Recognition of a peptide deformylase by a nanobody

Target, a peptide deformylase from the Microgenomates group: MTRIIEEMKKTLIDTTDPKGVGLAAPQVGKPLRIFIAKPTDNSKIMVFINPEIIERSSDLDYVRRPKKSNKASKKLEGCLSLPTIWGPVLRVQSLTLSFLDEKGIKHTKAFKNFMATIIQHEIDHLDGVLFSKRVLEQKGILYKSHKNTKGEDEFEKIEV

Starting nanobody: QVQLQESGGGLVQPGGSLRLSCAASGSISKNYIMGWYRQVPGKERELVATITSNGGTGFADSARGRFTISRGNAKNTVYLQMNNLKPEDTAVYYCWSLDLRDAWGETWGQGTQVTVSS

In silico complex, binder last:
């Protein structure tokens, strides 16, 4: 348990361009109901064991990234398991989560905005669902990114 | 650059209907999302409805079943048909677009007031 969580933390920290903000155990081949989150560069990594959403708001939006995010105006989700793939997903913008922390202590906490999106995205991984499936269910648009000559992201629609 | 112009707001009695229009001017790609957000004073903007260039639609739970969103093909116009309006639908309604051929691609309209009151 502890070894797997430390390996997940290392995998997440080692990500670059884009930096990952969440990782679920199935993404590293472990069939465990664990995910971790690091919403900003200065955040400590949060560990969520056996998470269960017990309450959801009725308000929906695409992802609401922090203002300091380089992509704060962007409304696309991405995933470490699908490099260069992006897409918009409507999700609830607040929720209450029951979970165990790394020390095995039970918590029930409300999460809003970016954290609410991360939690839903990572719980989908625990249920075997990629964000790309959610995009297609919503008849959204999947994109593939690449860098232009100025080092900026450009996006091209993926025909499905 | 895309610019958005809303119209169709106004005062309506509970149970009434309004149709909001949003005209997009400038160059807009075939790979866009457009939609409507609303804002009550003192609160954050909330999503009401979206439509994608693939014809996908999304609705806030408060709007589902009462509102429809549609697109005028030749005119780069998006419509929000609001039926069975309730006092809690009172807000400023903003048109919004995301067009990913521009690096950041997000554009907002100036807003149109909708007031539902007897």
């Amino acid at each position: 348990m502890t070894r797997i969580i430390e390996e997940m933390k290392k995998t997440l920290i080692d990500t670059t361009d884009p930096k990952g903000v969440g990782l679920a155990a199935p993404q590293v081949g472990k069939p465990l109901r664990i995910f971790i989150a690091k919403p900003t560069d200065n955040s400590k990594i949060m560990v969520f064991i056996n998470p269960e959403i017990i309450e959801r708001s009725s308000d929906l939006d695409y992802v609401r990234r922090p203002k300091k995010s380089n992509k704060a105006s962007k409304k696309l989700e991405g995933c470490l398991s699908l490099p260069t793939i992006w897409g918009p997903v409507l999700r609830v913008q607040s929720l209450t989560l029951s979970f165990l922390d790394e020390k095995g202590i039970k918590h029930t906490k409300a999460f809003k905005n970016f954290m609410a999106t991360i939690i839903q995205h990572e719980i989908d991984h625990l249920d075997g669902v990629l964000f790309s499936k959610r995009v297609l269910e919503q008849k959204g648009i999947l994109y593939k990114s690449h860098k232009n000559t100025k080092g900026e992201d450009e996006f091209e629609k993926i025909e499905v | 650059q895309v610019q958005l112009q809303e119209s169709g707001g106004g005062l309506v009695q509970p149970g009434g209907s309004l149709r909001l229009s949003c005209a997009a001017s400038g160059s807009i790609s075939k790979n866009y999302i457009m939609g409507w957000y609303r804002q009550v004073p003192g609160k954050e903007r909330e999503l009401v409805a979206t439509i994608t260039s693939n014809g996908g639609t999304g609705f806030a739970d408060s709007a589902r079943g009462r509102f429809t969103i549609s697109r005028g093909n030749a005119k780069n116009t998006v419509y929000l048909q609001m039926n069975n309006l309730k006092p809690e639908d009172t807000a400023v309604y903003y048109c919004w677009s995301l067009d990913l051929r521009d690096a950041w691609g997000e554009t907002w309209g100036q807003g149109t007031q909708v007031t539902v009151s007897s």

The site consisted mainly of target loops and strands. Target Tyr62 lay against binder Ile33, Thr50 and Trp96, while binder Thr52 and Asn54 hydrogen-bonded to the target backbone at Lys139 and Gly140. The binder's CDR1 loop reached target Lys157, and CDR3 met target Leu76, Tyr143 and a cluster of lysines.

Structures and outcomes alike were computed rather than measured, with each replacement's effect inferred from a predicted interface. Every step altered the parent, the best binder so far, and only improvements were carried forward.

1. Asparagine 54 to aspartate, phenylalanine 59 to histidine and leucine 100 to isoleucine: a worse predicted binder. Asp54 formed a salt bridge with target Lys157 but lost the hydrogen bond to target Gly140. Ile100 exchanged target Leu76 for Phe155, position 59 stayed peripheral, and binder Glu106 lost its salt bridge. No single replacement could be blamed.

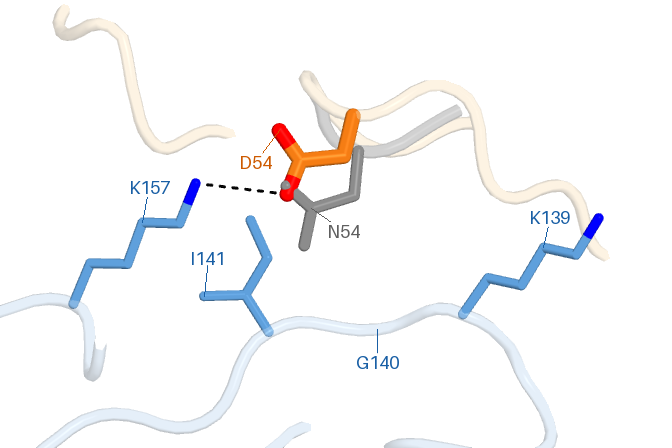
Asparagine 54 to aspartate, with the old side chain gray, the new one orange, and target Gly140, Ile141 and Lys157 blue. Each close-up shows one of several predicted models, with close polar atoms joined by dashes; the text follows the consensus of the predictions, so the two can differ.

2. After isoleucine 33 to valine, glycine 58 to alanine and tryptophan 96 to alanine, the binder was expected to bind far more loosely. No reliable complex emerged. Ile33 and Trp96 had both rested against target Tyr62, so shrinking them together may have removed hydrophobic support for that ring.

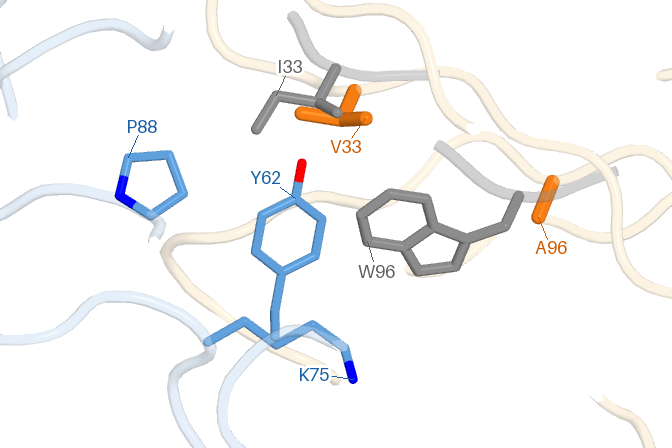
Isoleucine 33 to valine and tryptophan 96 to alanine, with target Tyr62, Lys75 and Pro88.

3. With the parent as the baseline, asparagine 31 to leucine sharply lowered predicted affinity. Asn31 had lain against target Lys157, whereas the variant could not be placed with confidence. A branched hydrocarbon may have suited this charged neighbourhood poorly.

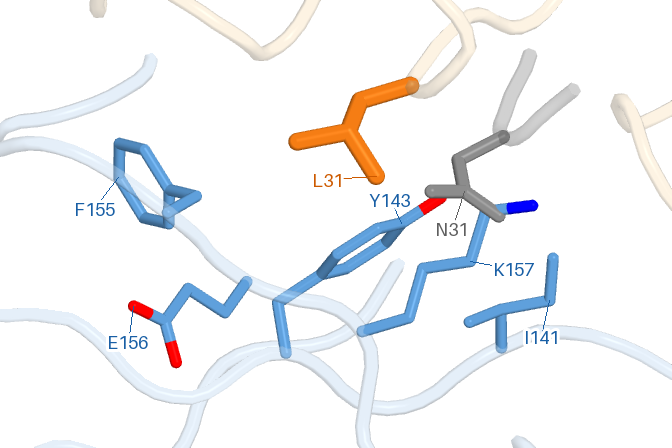
Asparagine 31 to leucine, with target Ile141, Tyr143 and Lys157.

4. The modelled interaction of the leucine 100 to valine variant lost strength against the parent. Like isoleucine, valine kept target Tyr143 and gained Phe155 but let go of Leu76. Both side chains branch close to the backbone, which perhaps limited their reach across this hydrophobic patch.

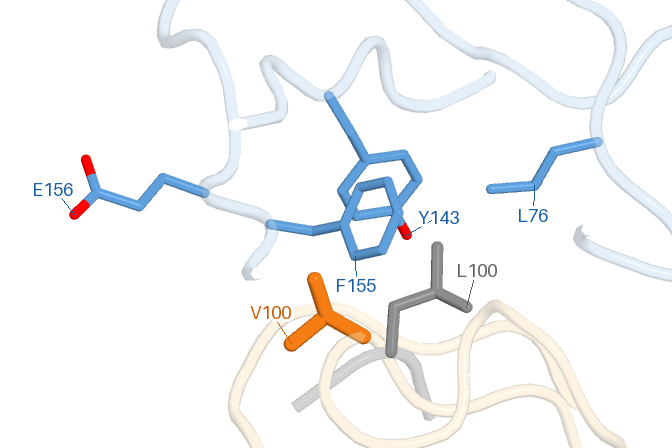
Leucine 100 to valine, with target Leu76, Tyr143 and Phe155.

5. According to the prediction, threonine 52 to tryptophan made the binder much worse at holding the target. The threonine had hydrogen-bonded to the backbone of target Lys139. No dependable pose remained, probably because a bulky indole could not fit where a small polar group had approached so closely.

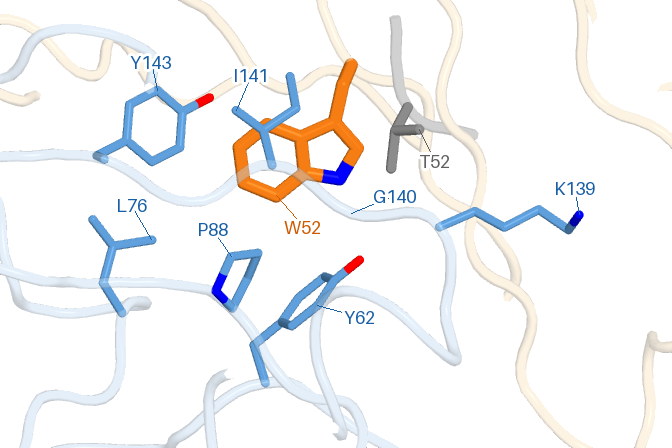
Threonine 52 to tryptophan, with target Lys139, Gly140 and Ile141.

6. The model suggested that serine 53 to glycine hindered recognition of the target. Both residues only grazed target Ile141, but neighbouring binder Asn54 lost its hydrogen bond to target Lys157. Glycine's flexibility may have loosened the CDR2 loop.

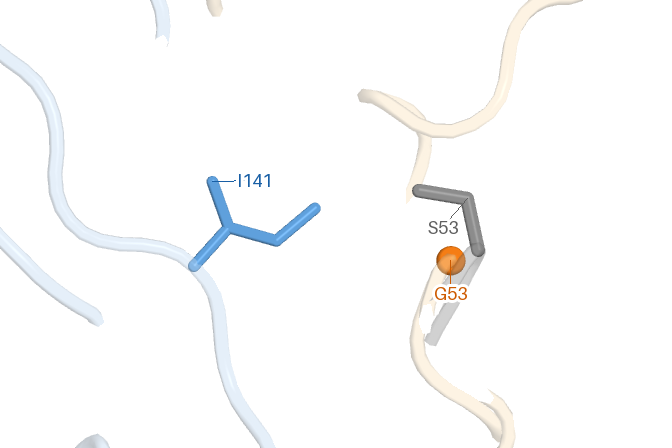
Serine 53 to glycine, with target Ile141.

7. Asparagine 31 to glutamine, threonine 50 to histidine and asparagine 54 to tyrosine: a far worse predicted binder. Thr50 had hydrogen-bonded to target Tyr62, and Asn54 to target Gly140 and Lys157. Every replacement added bulk, which suggested crowding, although there was no trustworthy structure to confirm it.

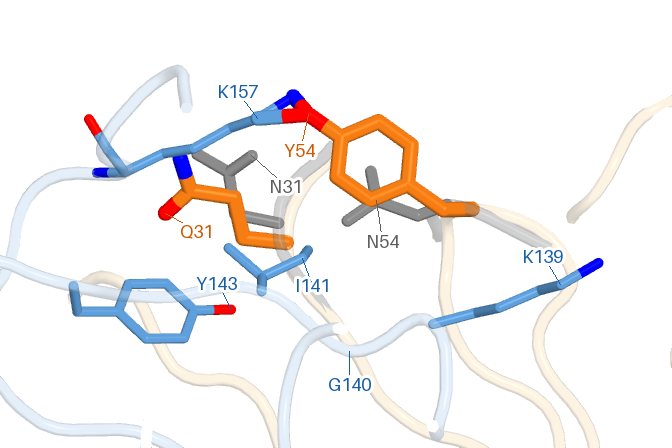
Asparagine 54 to tyrosine and asparagine 31 to glutamine, with target Gly140 and Lys157.

8. After asparagine 31 to glycine, asparagine 54 to aspartate and glycine 58 to arginine, the binder was expected to bind more loosely. Arg58 reached target Leu90 and Gln138, but Gly31 only skimmed the surface, Asp54 held no lasting contact, and binder Ile33 left target Tyr62. The losses apparently outweighed the gain.

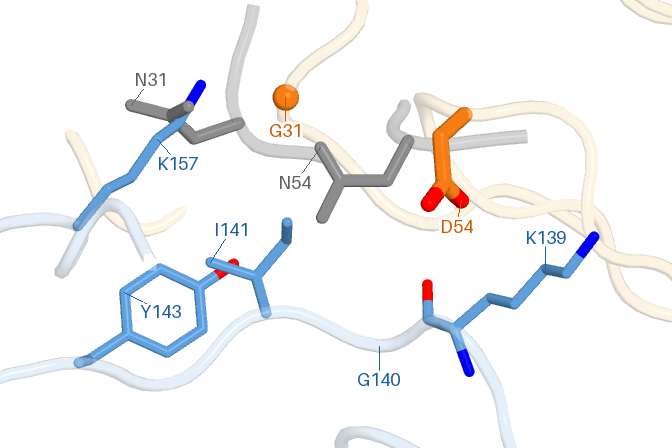
Asparagine 54 to aspartate and asparagine 31 to glycine, with target Gly140, Ile141 and Lys157.

9. Relative to the parent, glutamate 106 to aspartate raised predicted affinity. The shorter acid gave up the salt bridge to target Lys75, yet binder Leu98 now met target Leu76 and binder Ala103 met target Phe155. CDR3 may have settled into better hydrophobic packing, which can be worth more than an exposed ion pair. This variant became the parent.

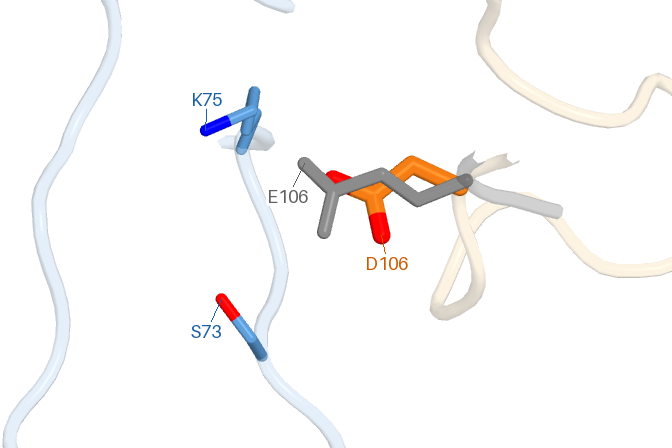
Glutamate 106 to aspartate, with target Ser73 and Lys75.

10. With asparagine 31 to leucine on this new parent, the modelled interaction lost much of its strength. Asn31 had hydrogen-bonded to target Lys157, but leucine found no stable partner, and binder Asn54 lost its bond to target Gly140. New contacts from binder Tyr32 to target Tyr143 and binder Glu44 to target Arg64 did not compensate.

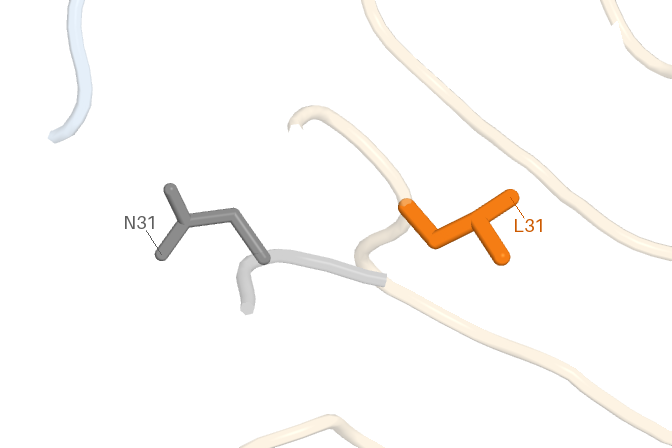
Asparagine 31 to leucine, with the old binder laid onto the new pose.

11. According to the prediction, asparagine 54 to leucine, glycine 56 to serine and leucine 98 to histidine left the binder far less able to hold the target. Its placement became uncertain. Plausible costs included Asn54's hydrogen bond to target Gly140 and Leu98's nonpolar contact with target Leu76, but the effects could not be separated.

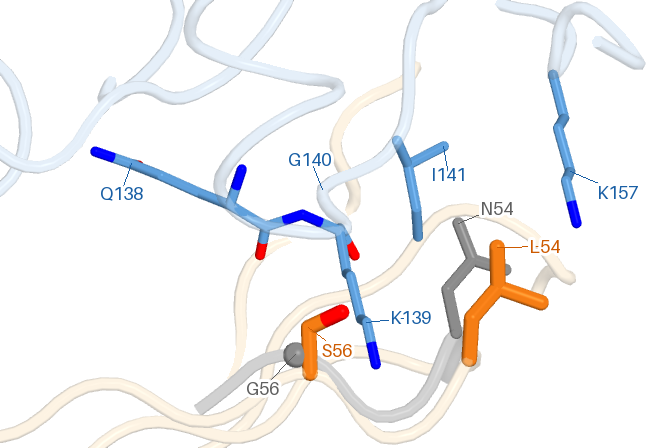
Asparagine 54 to leucine and glycine 56 to serine, laid onto the earlier pose, with target Gln138, Lys139 and Gly140.

12. The model suggested that tyrosine 32 to aspartate enhanced recognition. Tyrosine had merely brushed target Ile141. Aspartate packed against it, hydrogen-bonded to target Tyr143 and formed a salt bridge with target Lys157, against which binder Asn31 no longer rested. A compact carboxylate seemed well matched to the neighbouring hydroxyl and positive charge. Asp32 joined Asp106 in the parent.

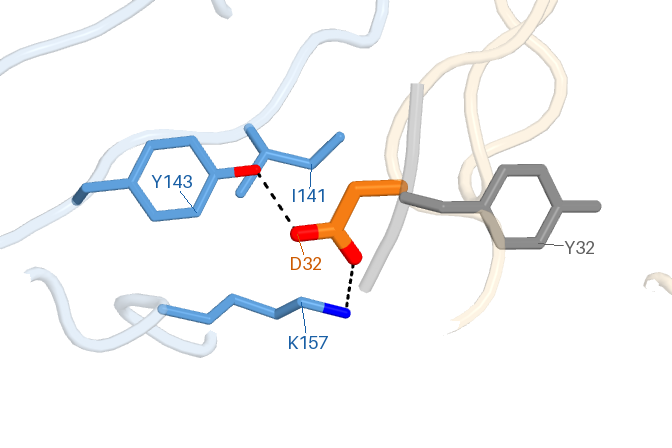
Tyrosine 32 to aspartate, with target Ile141, Tyr143 and Lys157.

13. Threonine 50 to serine: essentially no change in predicted binding. Serine preserved both the hydrogen bond and the packing with target Tyr62, so threonine's methyl group appeared dispensable. The parent kept Thr50.

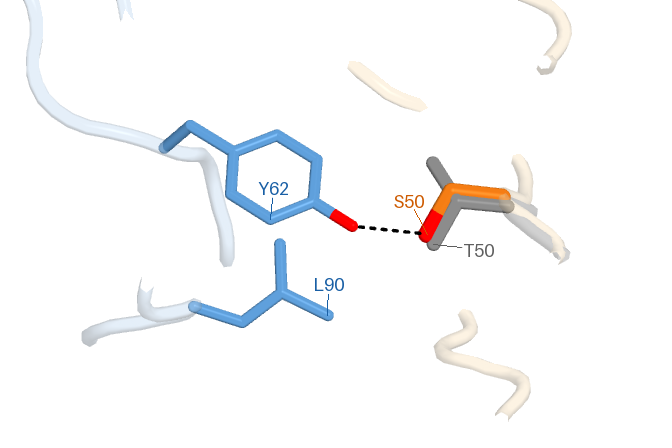
Threonine 50 to serine, with target Tyr62 and Leu90.

14. After glycine 56 to glutamate, much looser binding was predicted. Gly56 had lightly touched target Gln138 and Lys139, and despite that nearby positive charge the variant found no convincing pose. Such faint contacts did not explain the loss; the loop may have needed glycine's small size or backbone freedom.

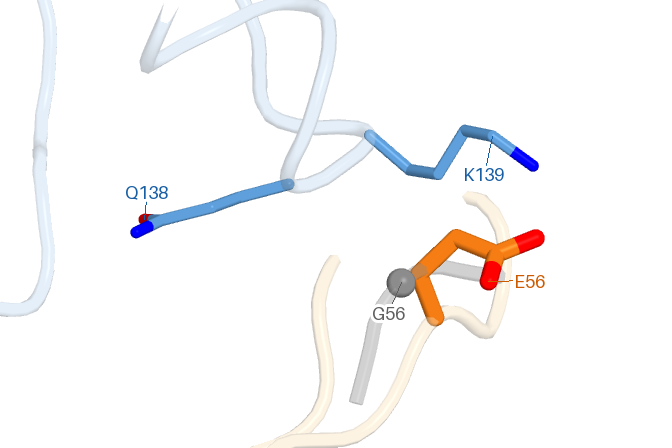
Glycine 56 to glutamate, with target Gln138 and Lys139.

15. Against the parent, lysine 30 to arginine, leucine 98 to phenylalanine and leucine 100 to proline raised computed affinity. Position 30 still had no steady partner. Phe98 pressed against target Lys75 and Leu76, which leucine had only skirted, and Pro100 added target Ala72 and Leu76 to the existing Tyr143 and Phe155 contacts. Binder Arg101 reached target Phe155, Asp106 traded target Lys75 for a salt bridge with Lys74, and binder Thr50 lost its hydrogen bond. Broader CDR3 packing probably explained the gain, though no replacement was tested alone. All three were kept.

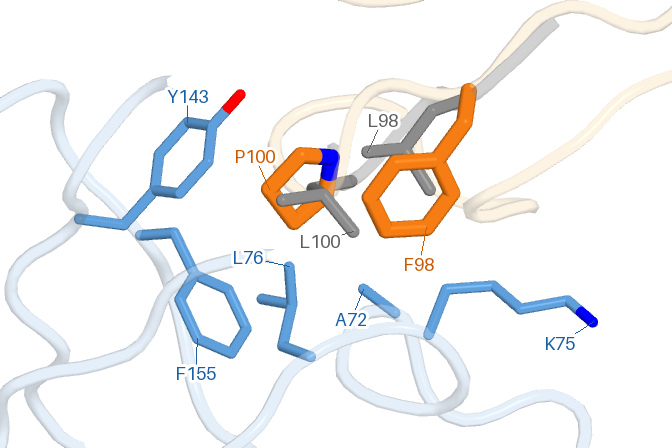
Leucine 100 to proline and leucine 98 to phenylalanine, with target Ala72, Lys75, Leu76, Tyr143 and Phe155.

16. The modelled interaction of the variant combining isoleucine 33 to lysine, glycine 56 to leucine and phenylalanine 59 to leucine was far weaker than the parent's. No reliable arrangement was found. A charge beside target Tyr62 and Pro88, or bulk at binder position 56, could have been responsible.

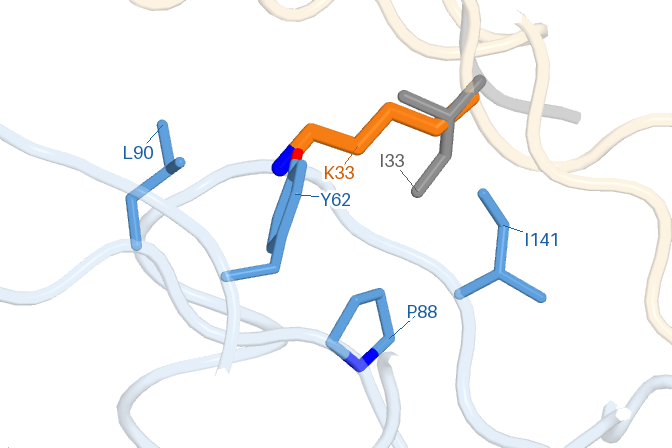
Isoleucine 33 to lysine, laid onto the earlier pose, with target Tyr62 and Pro88.

17. According to the prediction, isoleucine 33 to arginine made the binder much worse at holding the target. Arginine still lay against target Tyr62 and Pro88, but binder Thr52, Pro100 and Asp106 lost their packing with target Lys139, Ala72 and Lys74, respectively. Accommodating a long, charged side chain in this nonpolar spot seemingly disturbed the wider interface.

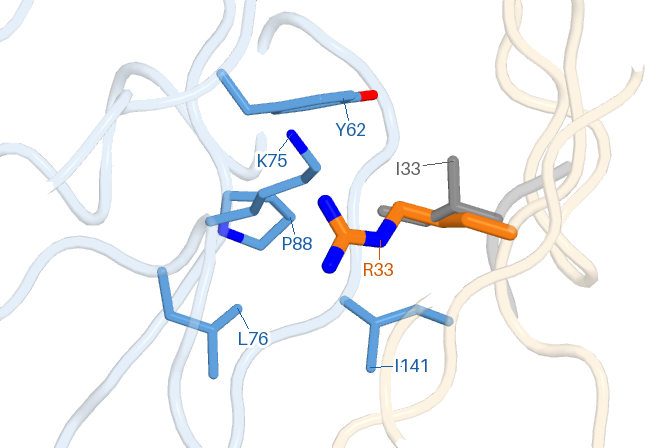
Isoleucine 33 to arginine, with target Tyr62 and Pro88.

The best design came from step 15 and carried Arg30, Asp32, Phe98, Pro100 and Asp106. Its interface was modelled with confidence, and its predicted binding was far better than that of the starting nanobody.

Final sequence: QVQLQESGGGLVQPGGSLRLSCAASGSISRNDIMGWYRQVPGKERELVATITSNGGTGFADSARGRFTISRGNAKNTVYLQMNNLKPEDTAVYYCWSFDPRDAWGDTWGQGTQVTVSS

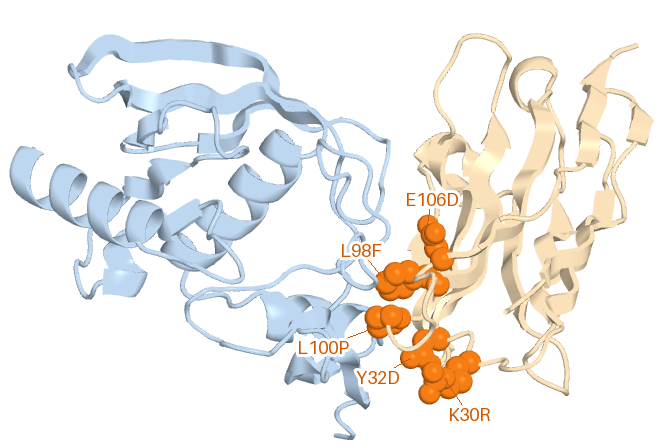
The final complex, with the target pale blue, the binder pale orange and side chains differing from the start as orange spheres.

The predictions favored a binder with a short acid at position 32, facing target Tyr143 and Lys157, and hydrophobic Ile33 and Trp96 against target Tyr62. They favored small polar residues, Thr52 and Asn54, along the target backbone at Lys139 and Gly140. In CDR3, Phe98 and Pro100 together covered the patch around target Leu76, Tyr143 and Phe155, with Asp106 beside target Lys74. Framework contacts, from binder Tyr37 and Leu47 to target Asp61 and from binder Glu44 to target Arg64, were present but never probed by replacement.

At binder position 50, serine served about as well as threonine. The predictions disfavored leucine at 31, positive charge at 33, tryptophan at 52, glycine at 53, valine at 100 and glutamate at 56, where every variant lacking glycine fared badly.